The target is a HypC/HybG/HupF family hydrogenase formation chaperone from Clostridium.

Target sequence: MGITIPLKVIEIKGNEAVGEINGMRKNVRIDFIDSLEEGDYILINSGVALNKVSKKDALEIKEYMDSMSKL

Starting nanobody sequence: QVQLVESGGGLVQAGGSLTLSCVASGRTSGILAMGWFRQAPGKEREFVAAIFISSRITNYADSVKGRFTISRDDAKNTVYLQMNSLKPEETAVYYCAALAPGPGGGPSGLDMYWGQGTQVTVSS

All structures and binding outcomes described here are computational predictions, and none comes from an assay.

The first design carries L99V+L110D in the binder's CDR3. Leu99 rests against target Arg29, Phe32 and Val48, while Leu110 lies against Arg29 and forms a backbone hydrogen bond with it. If we introduce this pair, we see much looser predicted binding. Val99 no longer reaches Arg29, Asp110 only grazes the target, and binder Ser108 loses its hydrogen bonds to target Glu16. An opposite charge near Arg29 apparently cannot make up for the nonpolar surface removed.

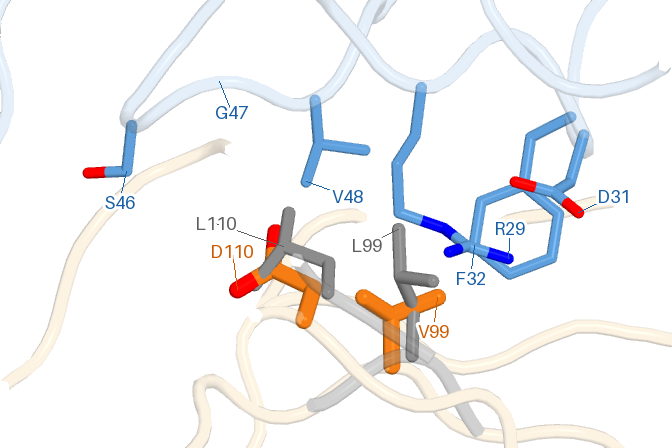
L99V+L110D, with old side chains in gray, new ones in orange and target residues, including Arg29, Phe32 and Val48, in blue. Dashes in these pictures mark polar contacts in a single prediction; the text follows the consensus of the predictions, so the two can differ.

In S108R+M112H, binder Ser108 starts out hydrogen-bonded to target Glu16 and touching Arg29, and binder Met112 contacts target Asp31 and Phe32. Once this variant is considered, binding is expected to fall sharply relative to the running best. No reliable bound arrangement emerges. Repulsion between the new arginine and target Arg29 is one possible cause, but there are no contacts to confirm it.

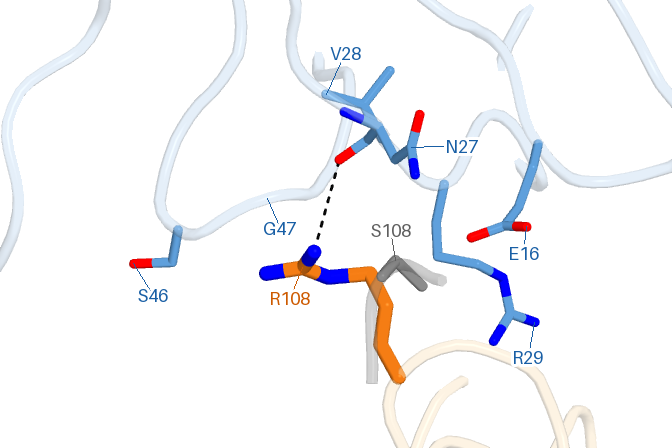
S108R near target Glu16, Asn27 and Arg29.

S108G+L110I alters the binder serine that bonds to target Glu16 and the leucine beside target Arg29. When the pair is modeled, the complex is destabilized. Ile110 keeps the backbone bond and packing with Arg29 and adds target Val48, but Gly108 merely brushes target Ser46. Losing the Glu16 bonds may outweigh the added packing in this background, although neither replacement is isolated.

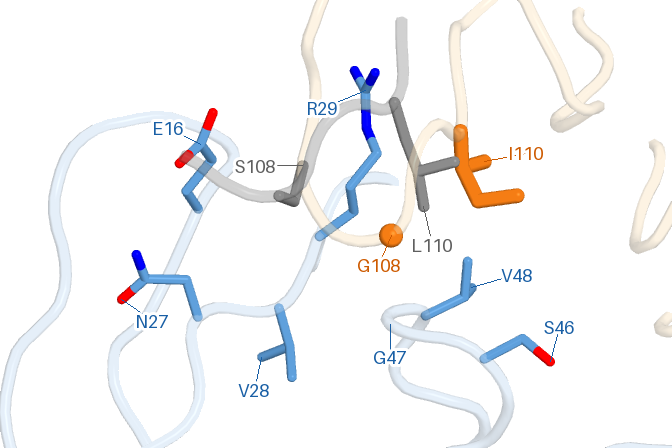
S108G+L110I with target Glu16, Arg29, Ser46 and Val48.

A50V+S108W enlarges binder Ala50, which meets target Phe32 from CDR2, and Ser108, the partner of target Glu16. For the binder in complex with the target, this is a predicted affinity-reducing change. Val50 still meets Phe32, while Trp108 instead bonds to the backbone of target Asn27 and leans on Ser46 and Gly47. Binder Leu32, Phe47 and Phe52 all shed contacts, suggesting that the extra bulk shifts the wider fit.

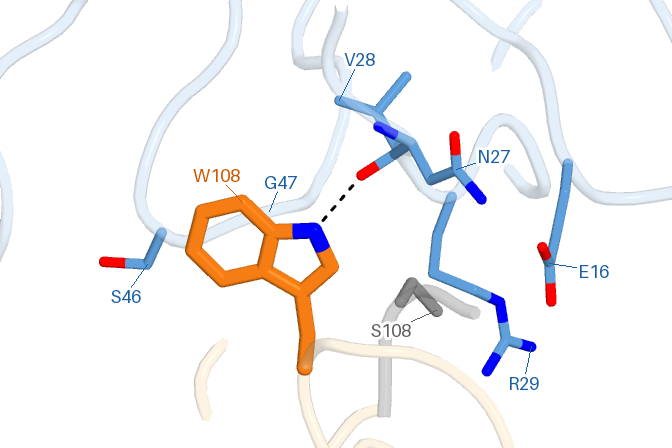
S108W among target Glu16, Asn27, Ser46 and Gly47.

S55V+M112R replaces CDR2 Ser55, which has no persistent target contact, and CDR3 Met112, which lies over target Asp31 and Phe32. According to the prediction, the pair makes the binder better at holding the target, and it becomes the running best. Arg112 forms a salt bridge with Asp31 despite the nearby positive charge of target Arg29, and binder Ala97 gains contact with Phe32. Val55 only skims target Thr4, Asn45 and Leu50. Charge pairing is a plausible explanation, though the valine may contribute.

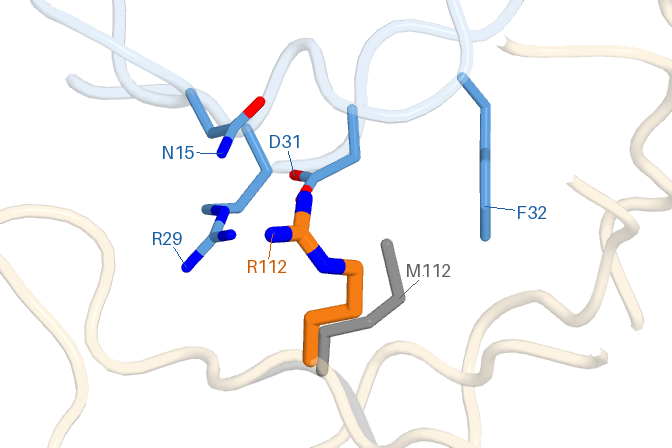
M112R beside target Arg29, Asp31 and Phe32.

D111N removes the charge from CDR3 Asp111, which has only glancing contact with target Arg29. If we introduce it, predicted binding holds about steady, and the replacement is not kept. Asn111 is just as peripheral, although binder Val55 settles against target Asn45 and Leu50. The charge here probably contributes little.

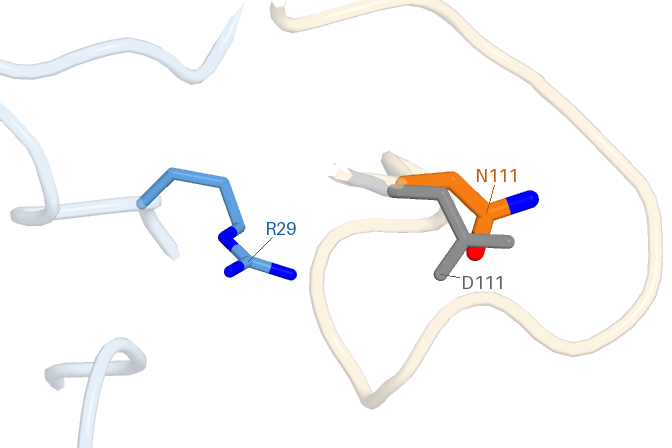
D111N next to target Arg29.

A33Q lengthens the binder's CDR1 residue Ala33, which touches target Phe32. With this variant, binding is expected to increase relative to the running best, and the replacement is carried forward. Gln33 retains Phe32, reaches target Val48 and hydrogen-bonds to the backbone of target Ala49. Binder Phe52 meanwhile exchanges target Phe32 and Ala49 for Asn45. Glutamine seems to suit this site because its methylene groups cover nonpolar side chains while its amide finds a partner in the strand's backbone.

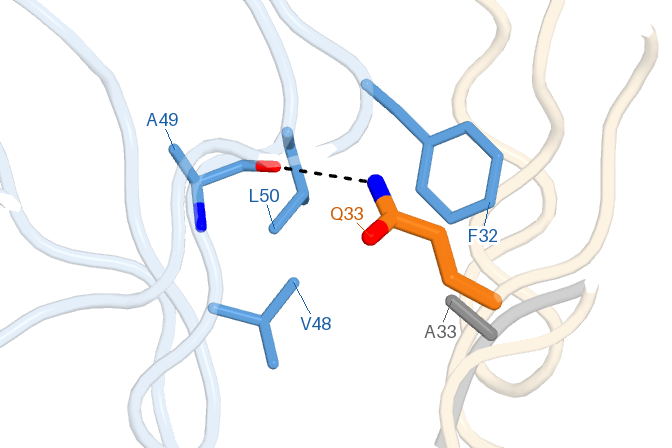
A33Q with target Phe32, Val48 and Ala49.

L110Q puts a polar side chain in place of binder Leu110, which both rests on target Arg29 and makes a backbone bond to it. When it is modeled, the complex is strongly destabilized. Gln110 preserves the bond but loses the packing, and binder Leu99 parts from target Asp31. The position appears to need a hydrophobic side chain, probably to lie along the aliphatic stem of Arg29.

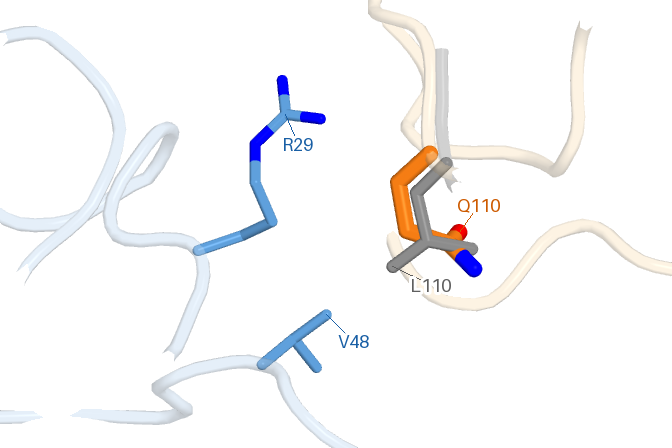
L110Q beside target Arg29 and Val48.

F52L+I57L changes two CDR2 residues: Phe52 covers target Asn45, Val48 and Leu50, and Ile57 also touches Leu50. For the bound nanobody, this is computed to be a strongly affinity-reducing change. Leu57 maintains its contact, but Leu52 keeps only Asn45, and binder Asn59 loses its hydrogen bond to the backbone of target Phe32. The contacts suggest that leucine cannot span the patch as the aromatic ring does, though I57L may share the cost.

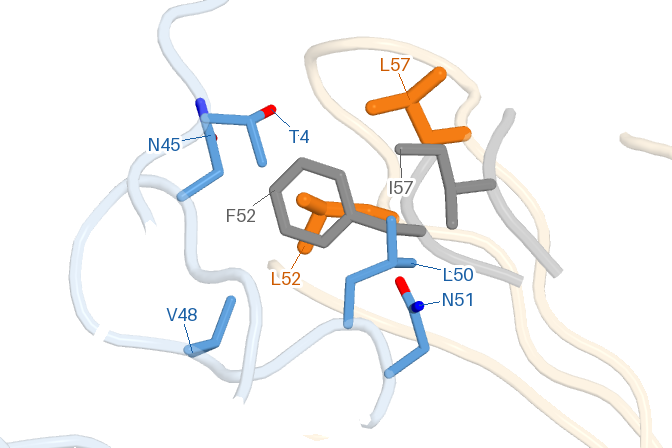
F52L+I57L against target Asn45, Val48 and Leu50.

L32K+L110H replaces CDR1 Leu32, in faint contact with target Ser46 and Val48, and CDR3 Leu110, which lies against target Arg29. The prediction is that these make the binder far worse at holding the target. The binder cannot be placed with confidence, so its new contacts are unknown. The result fits a nonpolar preference at position 110, but the lysine could also be responsible.

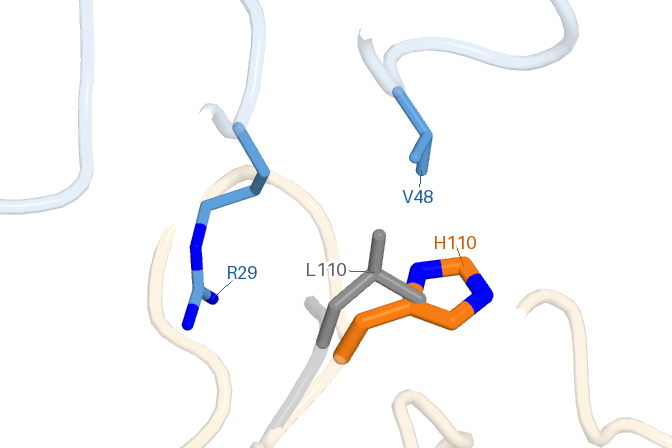
L110H laid onto the earlier design's pose, near target Arg29 and Val48.

S54Q+S108G changes CDR2 Ser54, which has no lasting target contact, and CDR3 Ser108, which now touches and hydrogen-bonds to target Arg29. If we introduce both, we see tighter predicted binding, and this design becomes the running best. Gln54 reaches target Met1 and bonds to the backbone of Gly2. Gly108 hardly meets the target, but neighboring Pro107 takes up packing and a backbone bond with Arg29. The longer glutamine plausibly adds an anchor at the target's N-terminus while the loop compensates for the missing serine, though the two effects are not separated.

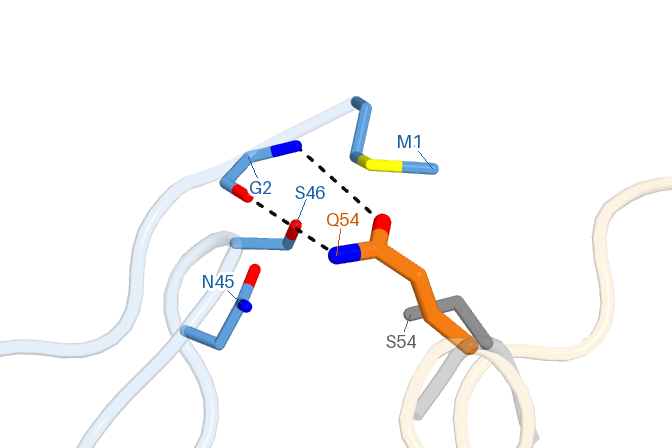
S54Q near target Met1, Gly2 and Asn45.

G30S+R56G involves CDR1 Gly30 and CDR2 Arg56, neither of which consistently meets the target. Once this variant is considered, binding is expected to stay roughly level with the running best, which is retained. Ser30 and Gly56 also lack stable contacts, which probably explains the tolerance.

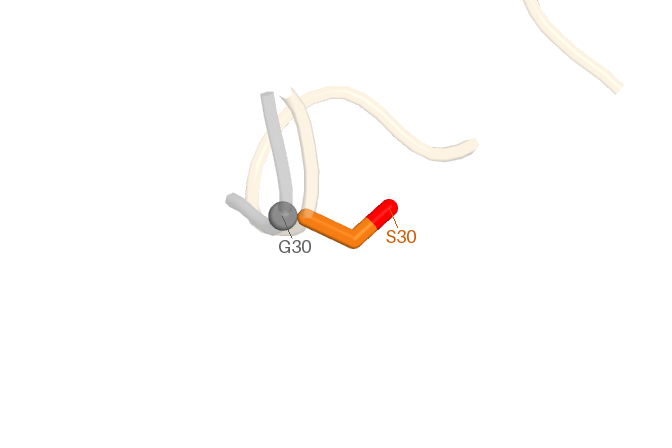
G30S, with no target residue close enough to be drawn.

P101E+L110I alters two CDR3 residues: Pro101 has no regular partner, and Leu110 holds target Arg29. When the pair is modeled, the complex is essentially unaffected, and neither replacement is kept. Glu101 finds no partner either, while Ile110 preserves both interactions with Arg29 and adds target Gly47. Another branched hydrophobic residue thus seems able to do the leucine's job.

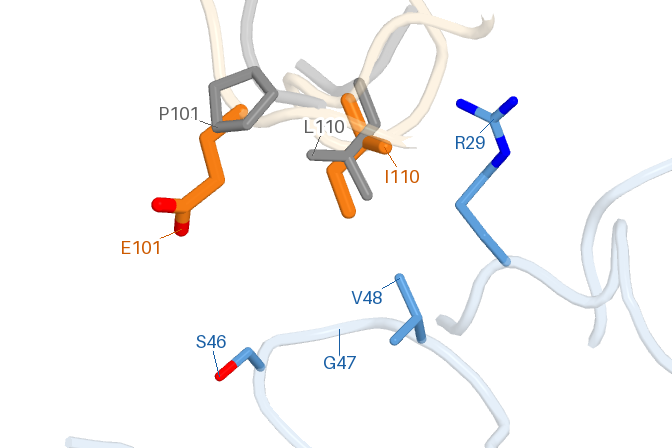
P101E+L110I with target Arg29, Gly47 and Val48.

A98P+L110I combines the same exchange beside target Arg29 with a proline at CDR3 Ala98, which lightly touches target Phe32. For this complex, the variant is predicted to reduce affinity greatly. No dependable binding geometry is found. Because Ile110 is tolerated in the preceding design, suspicion falls on the proline, which removes a backbone hydrogen-bond donor and may distort the base of the loop.

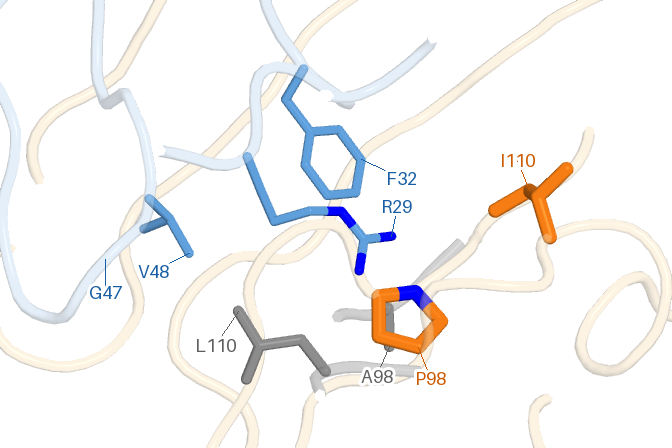
A98P+L110I laid onto the earlier design's pose, with target Arg29 and Phe32.

G106R gives a long, charged side chain to CDR3 Gly106, which just grazes target Arg29. According to the prediction, it leaves the binder much worse at holding the target. The placement of the binder becomes uncertain. The arginine may repel Arg29, or the loop may need the small size and backbone freedom of glycine.

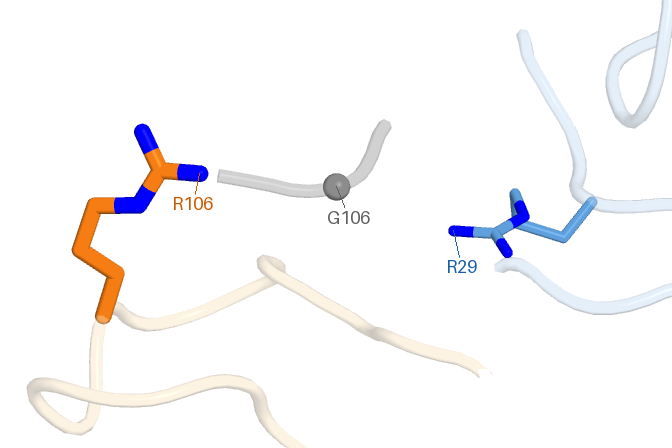
G106R laid onto the earlier design's pose, beside target Arg29.

G35F+F52L replaces CDR1 Gly35, marginally in contact with target Phe32, and CDR2 Phe52, which spans target Asn45, Val48 and Leu50. If we introduce them together, predicted binding is far looser. There is no trustworthy complex to inspect. A ring at binder position 35 may crowd the space that receives Phe32, while Leu52 may again cover too little.

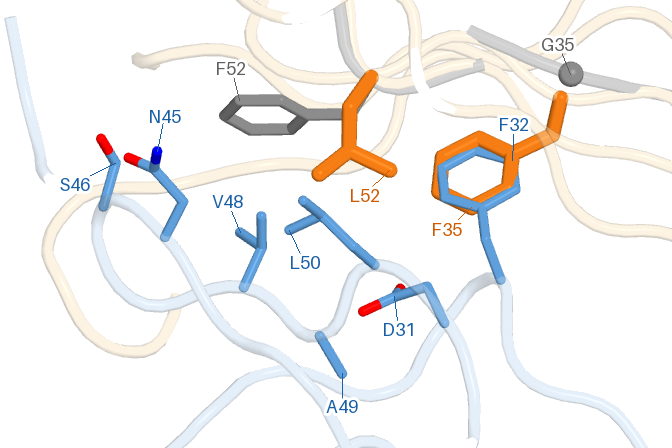
G35F+F52L laid onto the earlier design's pose, with target Phe32, Asn45, Val48 and Leu50.

Q33A+M34I acts on CDR1, where Gln33 touches target Phe32 and Val48 and bonds to Ala49, and binder Met34 scarcely meets Phe32. For this variant, binding is expected to decrease relative to the running best. Ala33 keeps only Phe32, Ile34 remains marginal, and binder Gln54 loses target Met1 and Gly2. Although M34I is a confounder, the reversal agrees with the earlier gain from glutamine at position 33.

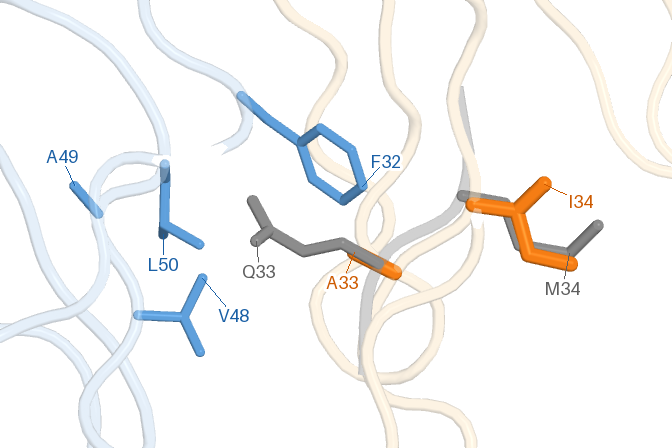
Q33A+M34I near target Phe32, Val48 and Ala49.

G35L+F52L places leucines at binder Gly35, on the fringe of target Phe32, and at binder Phe52, over target Asn45, Val48 and Leu50. When this is modeled, the complex is severely destabilized. No convincing bound position results. Crowding at position 35 is again plausible, but both designs that enlarge it also carry F52L, which could account for the loss alone.

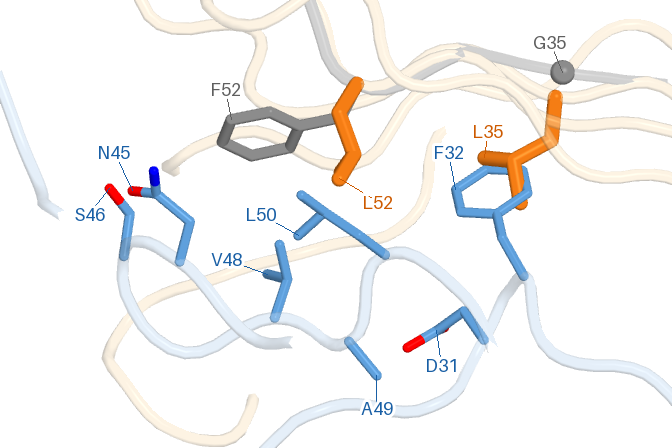
G35L+F52L laid onto the earlier design's pose, with target Phe32, Val48 and Leu50.

A50K introduces lysine at CDR2 Ala50, whose methyl group sits against target Phe32. For the binder in complex with the target, the computed effect is a large loss of affinity. The new contacts cannot be assigned reliably, but a long, charged side chain probably fits poorly in the snug, nonpolar space around that ring.

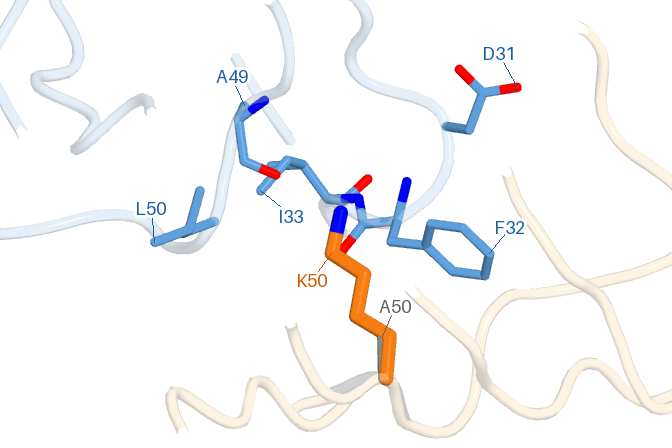
A50K laid onto the earlier design's pose, near target Asp31, Phe32 and Ile33.

The best design overall carries A33Q+S54Q+S55V+S108G+M112R. It is predicted to bind far better than the starting nanobody, with a confidently modeled interface.

Final sequence: QVQLVESGGGLVQAGGSLTLSCVASGRTSGILQMGWFRQAPGKEREFVAAIFIQVRITNYADSVKGRFTISRDDAKNTVYLQMNSLKPEETAVYYCAALAPGPGGGPGGLDRYWGQGTQVTVSS

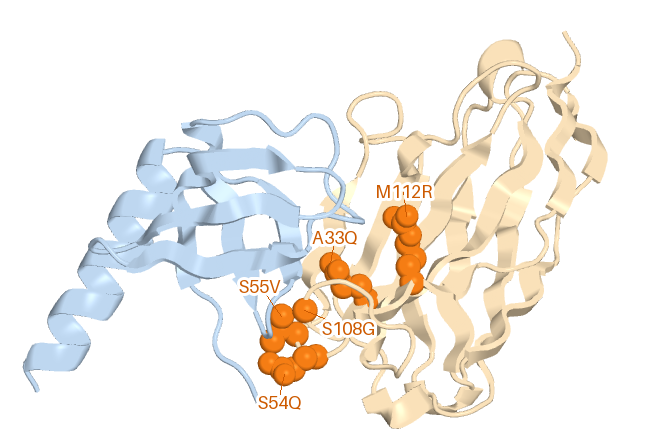
The whole final complex, with the target in pale blue, the binder in pale orange and side chains that differ from the start as orange spheres.

The predictions favor a binder that surrounds target Phe32 with aromatic framework residues, Phe37 and Phe47, and small nonpolar ones, Ala50 and Ala97, while binder Asn59 bonds to its backbone. Along the adjacent target strand, they favor binder Gln33, which combines packing with a bond to the backbone of target Ala49, and probably an aromatic residue at binder position 52 over target Val48 and Leu50. Target Arg29 is best met by nonpolar side chains, with leucine at binder position 99 and leucine or isoleucine at 110, supported by backbone bonds from CDR3. Binder Arg112 paired with target Asp31, and binder Gln54 at the target's N-terminus, also appear favorable, though each arrives with a second replacement.

The predictions argue against a polar side chain at binder position 110, lysine at 50 and arginine at 106. Less directly, they discourage proline at 98 and smaller residues at 33 or 52, and leave bulk at 35 suspect. Changes at the binder's peripheral positions 30, 56, 101 and 111 bring little predicted gain or loss.